Engineer: The target is Fe-S-cluster-containing hydrogenase component 2, from Bacillota.

Target sequence: MIPGVVKVLTNARACQGCRACEAVCSLKHYGVVNPNATGVKITEGKAPGKFAQTICQQCIDMPCAAVCPVEAIQKDGFTGAVAILDTCTGCGACVEACPIHAIRMADVADQVRAIKCDLCGGIPECVAICPRQALSW

Starting minibinder: QEEIKRIKKRNYKLILEHHKFFKEQFRKYDKLDEDSEEYDELFEYYMKENRKFHYKDAKIREEYEEEVRKDKAQN

In silico complex, binder last:
């Protein structure tokens, strides 16, 4: 496997906006469906019935990690996924640094933290649940 | 602890029901002209049902957050 190419790919034309990917992402990571605490984000596109999918592209240069003042954003040596660790202080610097805006801030378990895709440890749940194959990996 | 696990399990079952519903609507969409009235009607129906699933998710989240709060208050 080539480093830096492991990521979730999107096909916007296939997406029908059900948001099951957001549901399974938040449930997997934070224990309950929470549309504010997802690494994948579904938004309405420019036309009715069209949707866009935003998810971290696992950038090789890791601009989010470069600005993290507590070094909470690290690459997993086994999966190659760029993950935000529980040492995150909720400062929001990485949200500004992400060129595609794939990082969001959410209150989970009474702590505000940054949320992004970490590939679910190697088996992306969002890909598995998508009924339209609008997500792949 | 046990109530939190039960709520999580119930939420996962709802995700699976939601997924099954969408797979069924997908088959119908693939047979319709995007410009037809039938397409628009199916889209409106599906979006209405989708909002119902999201509402159920939100209610489960309220239950979850209450149970977490109660668990912390007892410890």

Analyst: All structures and binding changes here are computed predictions, unconfirmed by measurement.

Engineer: Binder R61, on helix 2, rests against target V32 and N34. Does R61Q improve predicted affinity?

Analyst: No, predicted affinity is far poorer. No reliable pose emerges to show why, so the start remains the working design.

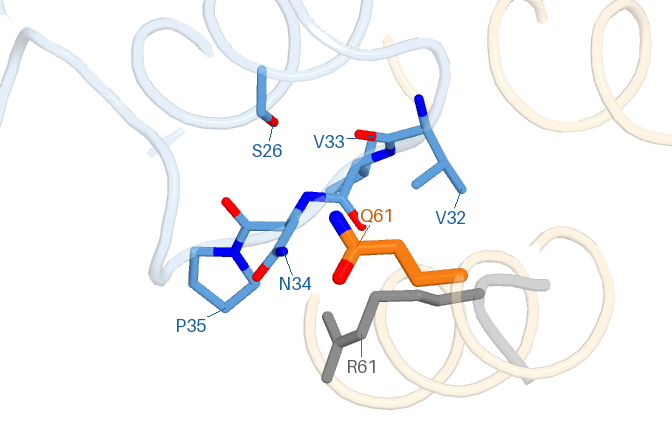
R61Q overlaid on the earlier pose, with the old side chain gray, the new one orange and target residues, including V32 and N34, blue. Each close-up shows one of several predicted models, with close polar atoms joined by dashes; some don't hold up in repeat predictions, and the text doesn't count them.

Engineer: Binder F22, on helix 1, contacts target C18 and P131. Is F22A a poorer binder?

Analyst: No, it is predicted to be better, and becomes the working design. Alanine only grazes target C18, while binder I15 loses target I129 and binder N50 loses target G17 and C18. Those losses don't explain the gain; perhaps the ring crowds the interface.

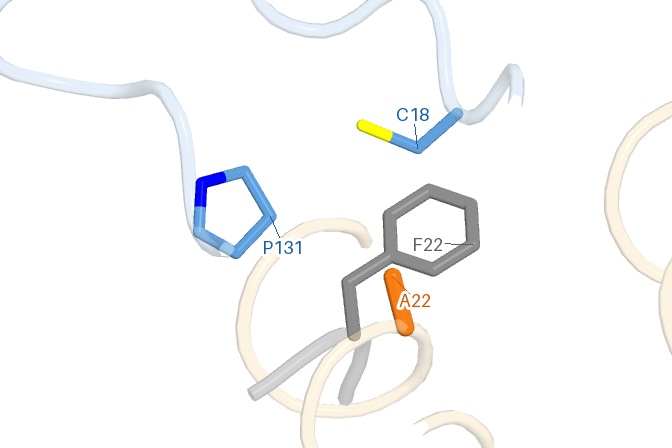
F22A beside target C18 and P131.

Engineer: Binder I4, on helix 1, has no lasting target contact. Does I4L tighten or loosen binding?

Analyst: It tightens predicted binding, and is kept. Leucine makes no lasting contact either, but binder H54 gains packing against target R19 and a hydrogen bond to target C18's backbone, suggesting an indirect effect.

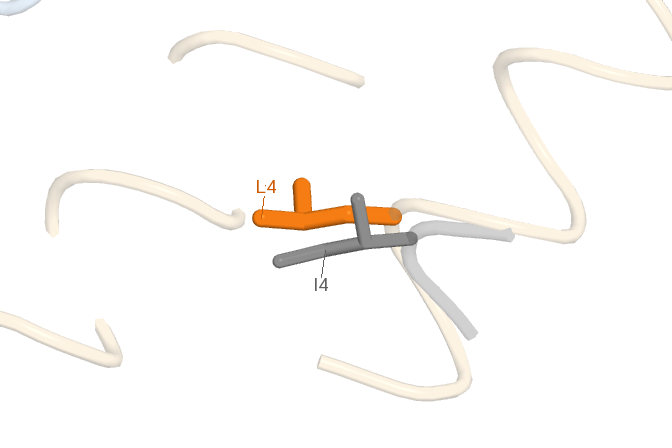
I4L, with no target residue close enough to draw.

Engineer: Y29, on the same helix, also lacks steady target contact. Would Y29L hurt binding?

Analyst: No, it is expected to help, and joins the working design. Leucine also stays off the target, and binder H54 loses that hydrogen bond, so contacts don't explain the improvement.

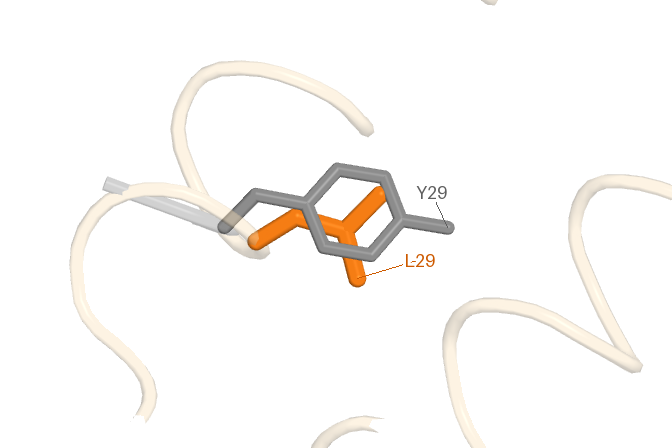
Y29L, with no target residue in view.

Engineer: Binder H18, on helix 1, brushes target C18. Does H18V give better affinity than the working design has?

Analyst: No, poorer predicted affinity. Valine grazes target C18 and A20, with mixed gains and losses elsewhere. Its branching near the backbone may suit the helix badly.

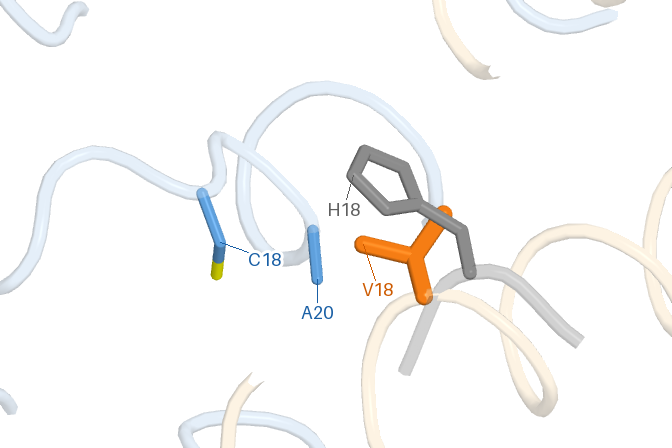
H18V beside target C18 and A20.

Engineer: Binder N11, on helix 1, touches target L27 and V33 and hydrogen-bonds to the latter's backbone. Is N11K a poorer binder?

Analyst: Yes, far poorer in the prediction, with no dependable pose. Lysine may be too long to reproduce asparagine's hydrogen bond.

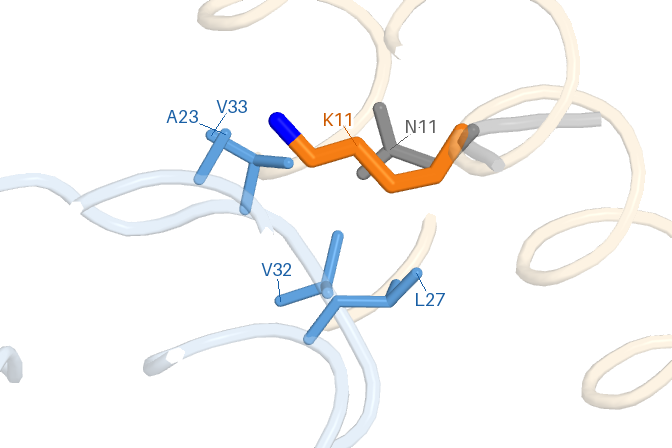
N11K overlaid on the earlier pose, near target L27 and V33.

Engineer: Binder Y39, on helix 2, just reaches target Q16. With Y39E, is binding tightened or loosened?

Analyst: Greatly loosened, as modelled. Glutamate holds no steady contact and the pose shifts: binder F43 loses target G49, and binder Y46 stops packing against target Q16 and C18. Tyrosine may help position those aromatic neighbours.

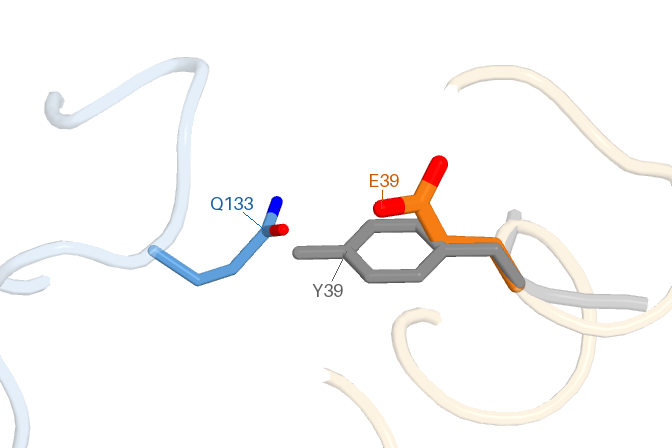
Y39E near target Q133, with the old binder overlaid on the new pose.

Engineer: Binder K72, late in helix 2, forms a salt bridge with target D110 and hydrogen-bonds to target A109's backbone. Would K72E hurt binding?

Analyst: Yes, it's predicted to hurt. Both interactions vanish, and glutamate's negative charge sits near target D110, probably repelling it.

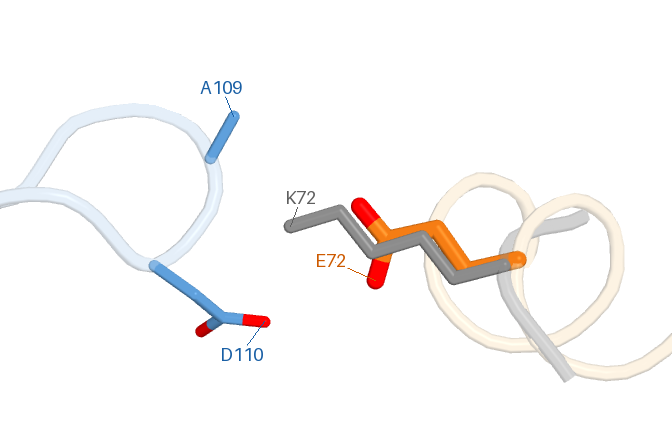
K72E beside target A109 and D110.

Engineer: Does N11T, replacing the asparagine bonded to target V33's backbone, give better affinity?

Analyst: No, computed affinity is far poorer. Threonine still contacts target L27 and V33 but lacks the hydrogen bond, suggesting that packing alone is insufficient here.

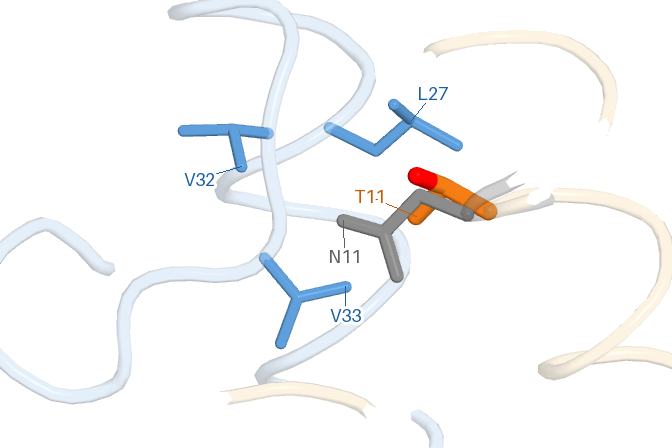
N11T beside target L27, V32 and V33.

Engineer: Binder Y46, on helix 2, lies against target Q16 and C18, hydrogen-bonding to both backbones. Is Y46R a poorer binder?

Analyst: Yes, it's predicted to be much poorer. Arginine keeps both interactions with target Q16 but neither with C18. Tyrosine's rigid ring and hydroxyl probably fit this loop better than a flexible, charged chain.

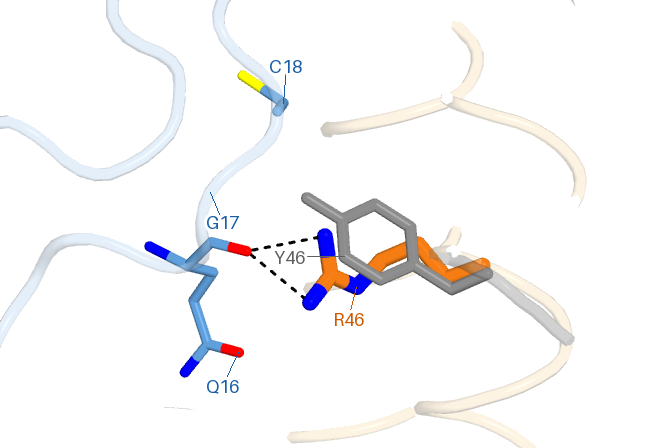
Y46R beside target Q16, G17 and C18.

Engineer: Binder H19, on helix 1, contacts target I129 and P131 and hydrogen-bonds to the former's backbone. Does H19R tighten or loosen binding?

Analyst: Seemingly neither, by the prediction, so histidine stays. Arginine preserves those contacts, probably because it can also donate a hydrogen bond while packing.

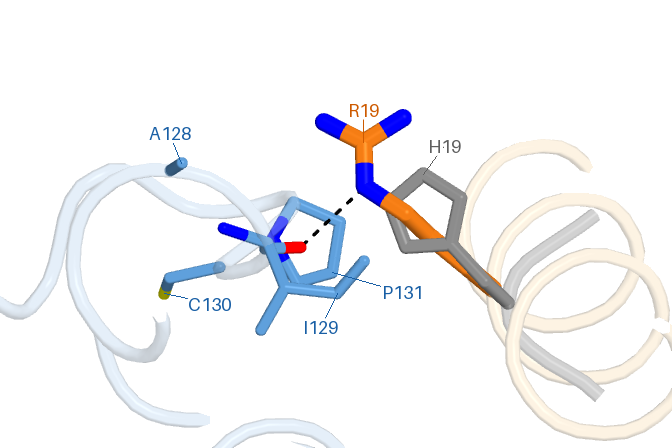
H19R beside target I129 and P131.

Engineer: Binder K8, on helix 1, leans on target L27 and G31. Would K8M hurt binding?

Analyst: Yes, it's predicted to hurt badly. No trustworthy pose emerges. Methionine is similar in size, so the lost charge may matter, although lysine shows no salt bridge with the target.

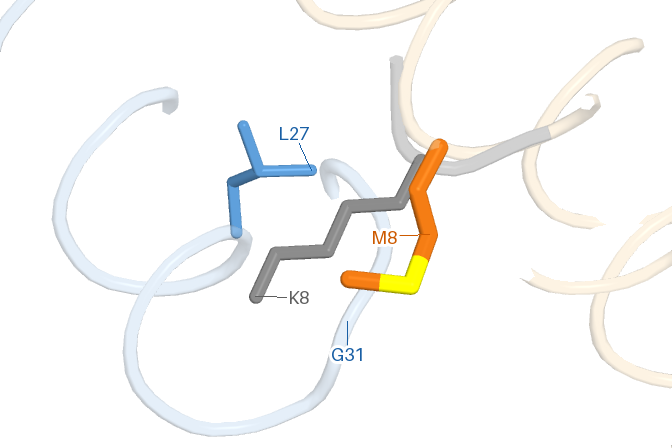
K8M overlaid on the earlier pose, near target L27 and G31.

Engineer: Binder I60, on helix 2, skims target V32. Does I60M improve affinity?

Analyst: No, predicted affinity is poorer. Methionine has no steady target contact. Despite gains elsewhere, binder N11 and Y64 lose their hydrogen bonds to the target backbone at V33 and Y30, and binder I15 loses target V33. Isoleucine may brace this region.

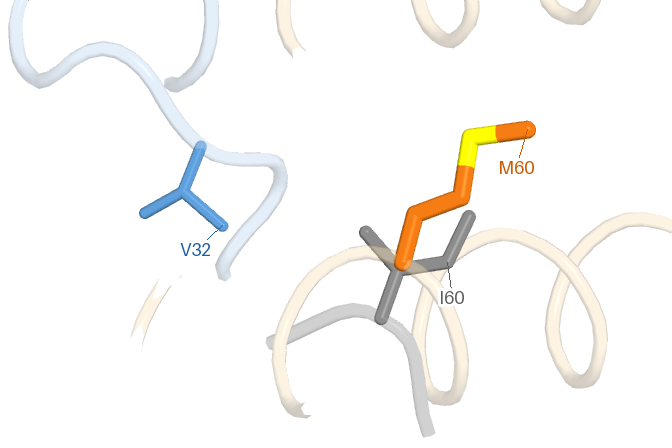
I60M beside target V32.

Engineer: Binder M47, on helix 2, sits against target F51. Is M47H a poorer binder?

Analyst: Yes, poorer as modelled. Histidine still meets target F51, but binder Y46 stops packing against target Q16. Flexible, nonpolar methionine may fit the aromatic surface better.

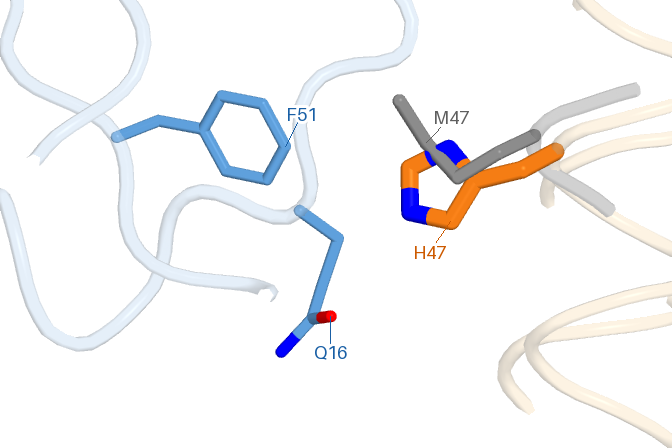
M47H beside target Q16 and F51.

Engineer: With N11V replacing the binder's asparagine against target L27 and V33, is binding tightened or loosened?

Analyst: Sharply loosened, the prediction says, with no convincing pose. Valine's side chain cannot hydrogen-bond. Together with lysine and threonine, it suggests that this site needs a precisely placed polar group.

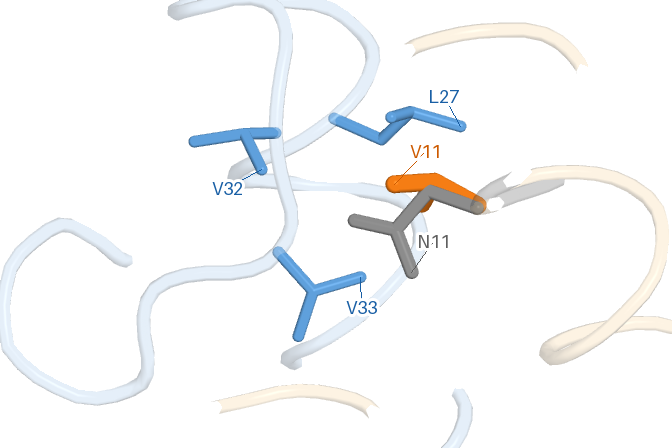
N11V overlaid on the earlier pose, near target L27 and V33.

Engineer: Binder D30, on helix 1, forms a salt bridge with target R132. Would D30E hurt binding?

Analyst: Yes, it's expected to hurt greatly, and the pose is uncertain. The charge is unchanged, so glutamate's extra length may spoil the geometry.

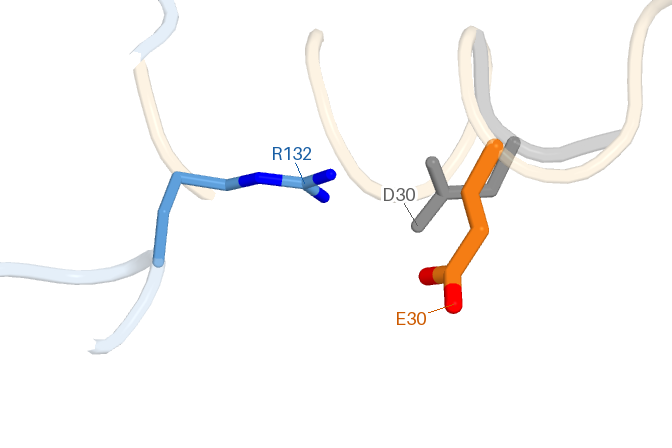
D30E overlaid on the earlier pose, near target R132.

Engineer: Binder R61 still contacts target V32 and N34. Does R61Q improve affinity in the current working design?

Analyst: No, predicted affinity is again far poorer. Glutamine touches both residues, but the pose shifts. Arginine's reach or charge may help seat the binder in both backgrounds.

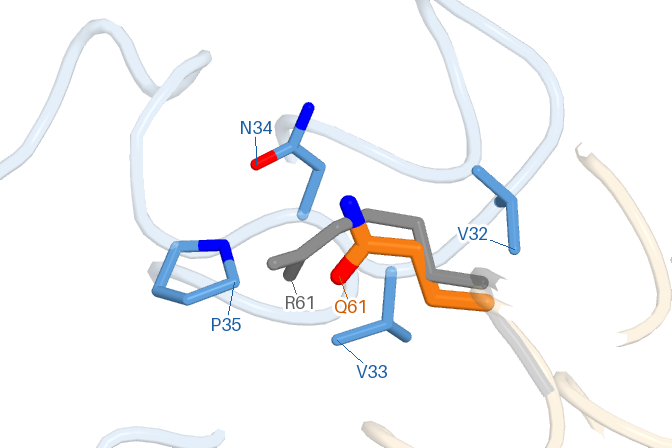
R61Q beside target V32 and N34.

Engineer: Binder H54, on helix 2, rests against target R19. Is H54R a poorer binder?

Analyst: No, it's predicted to be equivalent, and histidine stays. Arginine puts positive charge near target R19; the contacts don't explain why that carries no clear cost.

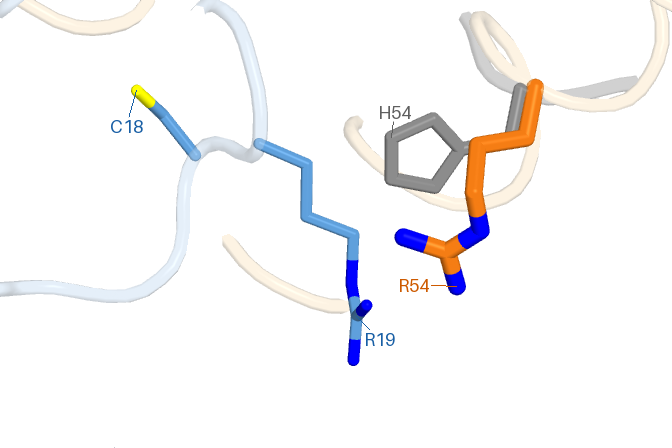
H54R beside target C18 and R19.

Engineer: Which design ranks best overall?

Analyst: The one carrying I4L, F22A and Y29L, which has a confidently modelled interface and is predicted to bind far better than the start.

Its sequence: QEELKRIKKRNYKLILEHHKFAKEQFRKLDKLDEDSEEYDELFEYYMKENRKFHYKDAKIREEYEEEVRKDKAQN

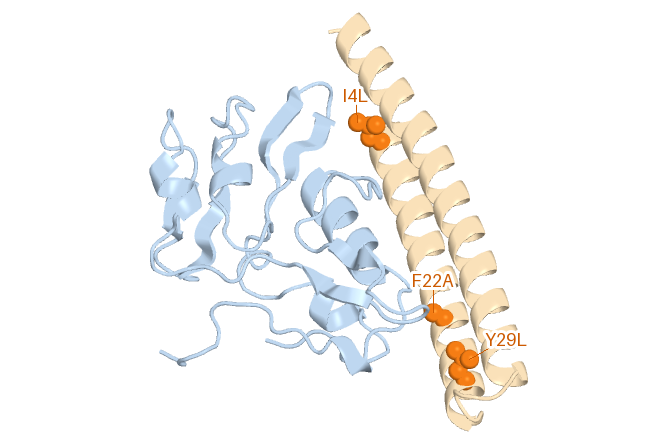
The final complex, with the target pale blue, the binder pale orange and the side chains changed by I4L, F22A and Y29L as orange spheres.

Engineer: What does this target want from a binder?

Analyst: The predictions favor side chains that pack while hydrogen-bonding to the target's backbone: asparagine at binder position 11 for target V33, tyrosine at 46 for target Q16 and C18, and histidine or arginine at 19 for target I129. They also favor complementary charges, pairing binder D30 with target R132 and binder K72 with target D110.

Binder K8, M47 and R61 supply packing and outrank their tested replacements, as do H18, Y39 and I60 despite little target contact. Binder Y12, I15, F26, F43 and Y64 add hydrophobic surface, though no trial tests them. Small alanine is preferred to phenylalanine at 22, and leucine is favored at 4 and 29, off the interface.

The predictions argue against losing the hydrogen bonds of binder positions 11 and 46, lengthening the acid at 30, removing the positive side chains at 8 and 61, or placing negative charge beside target D110.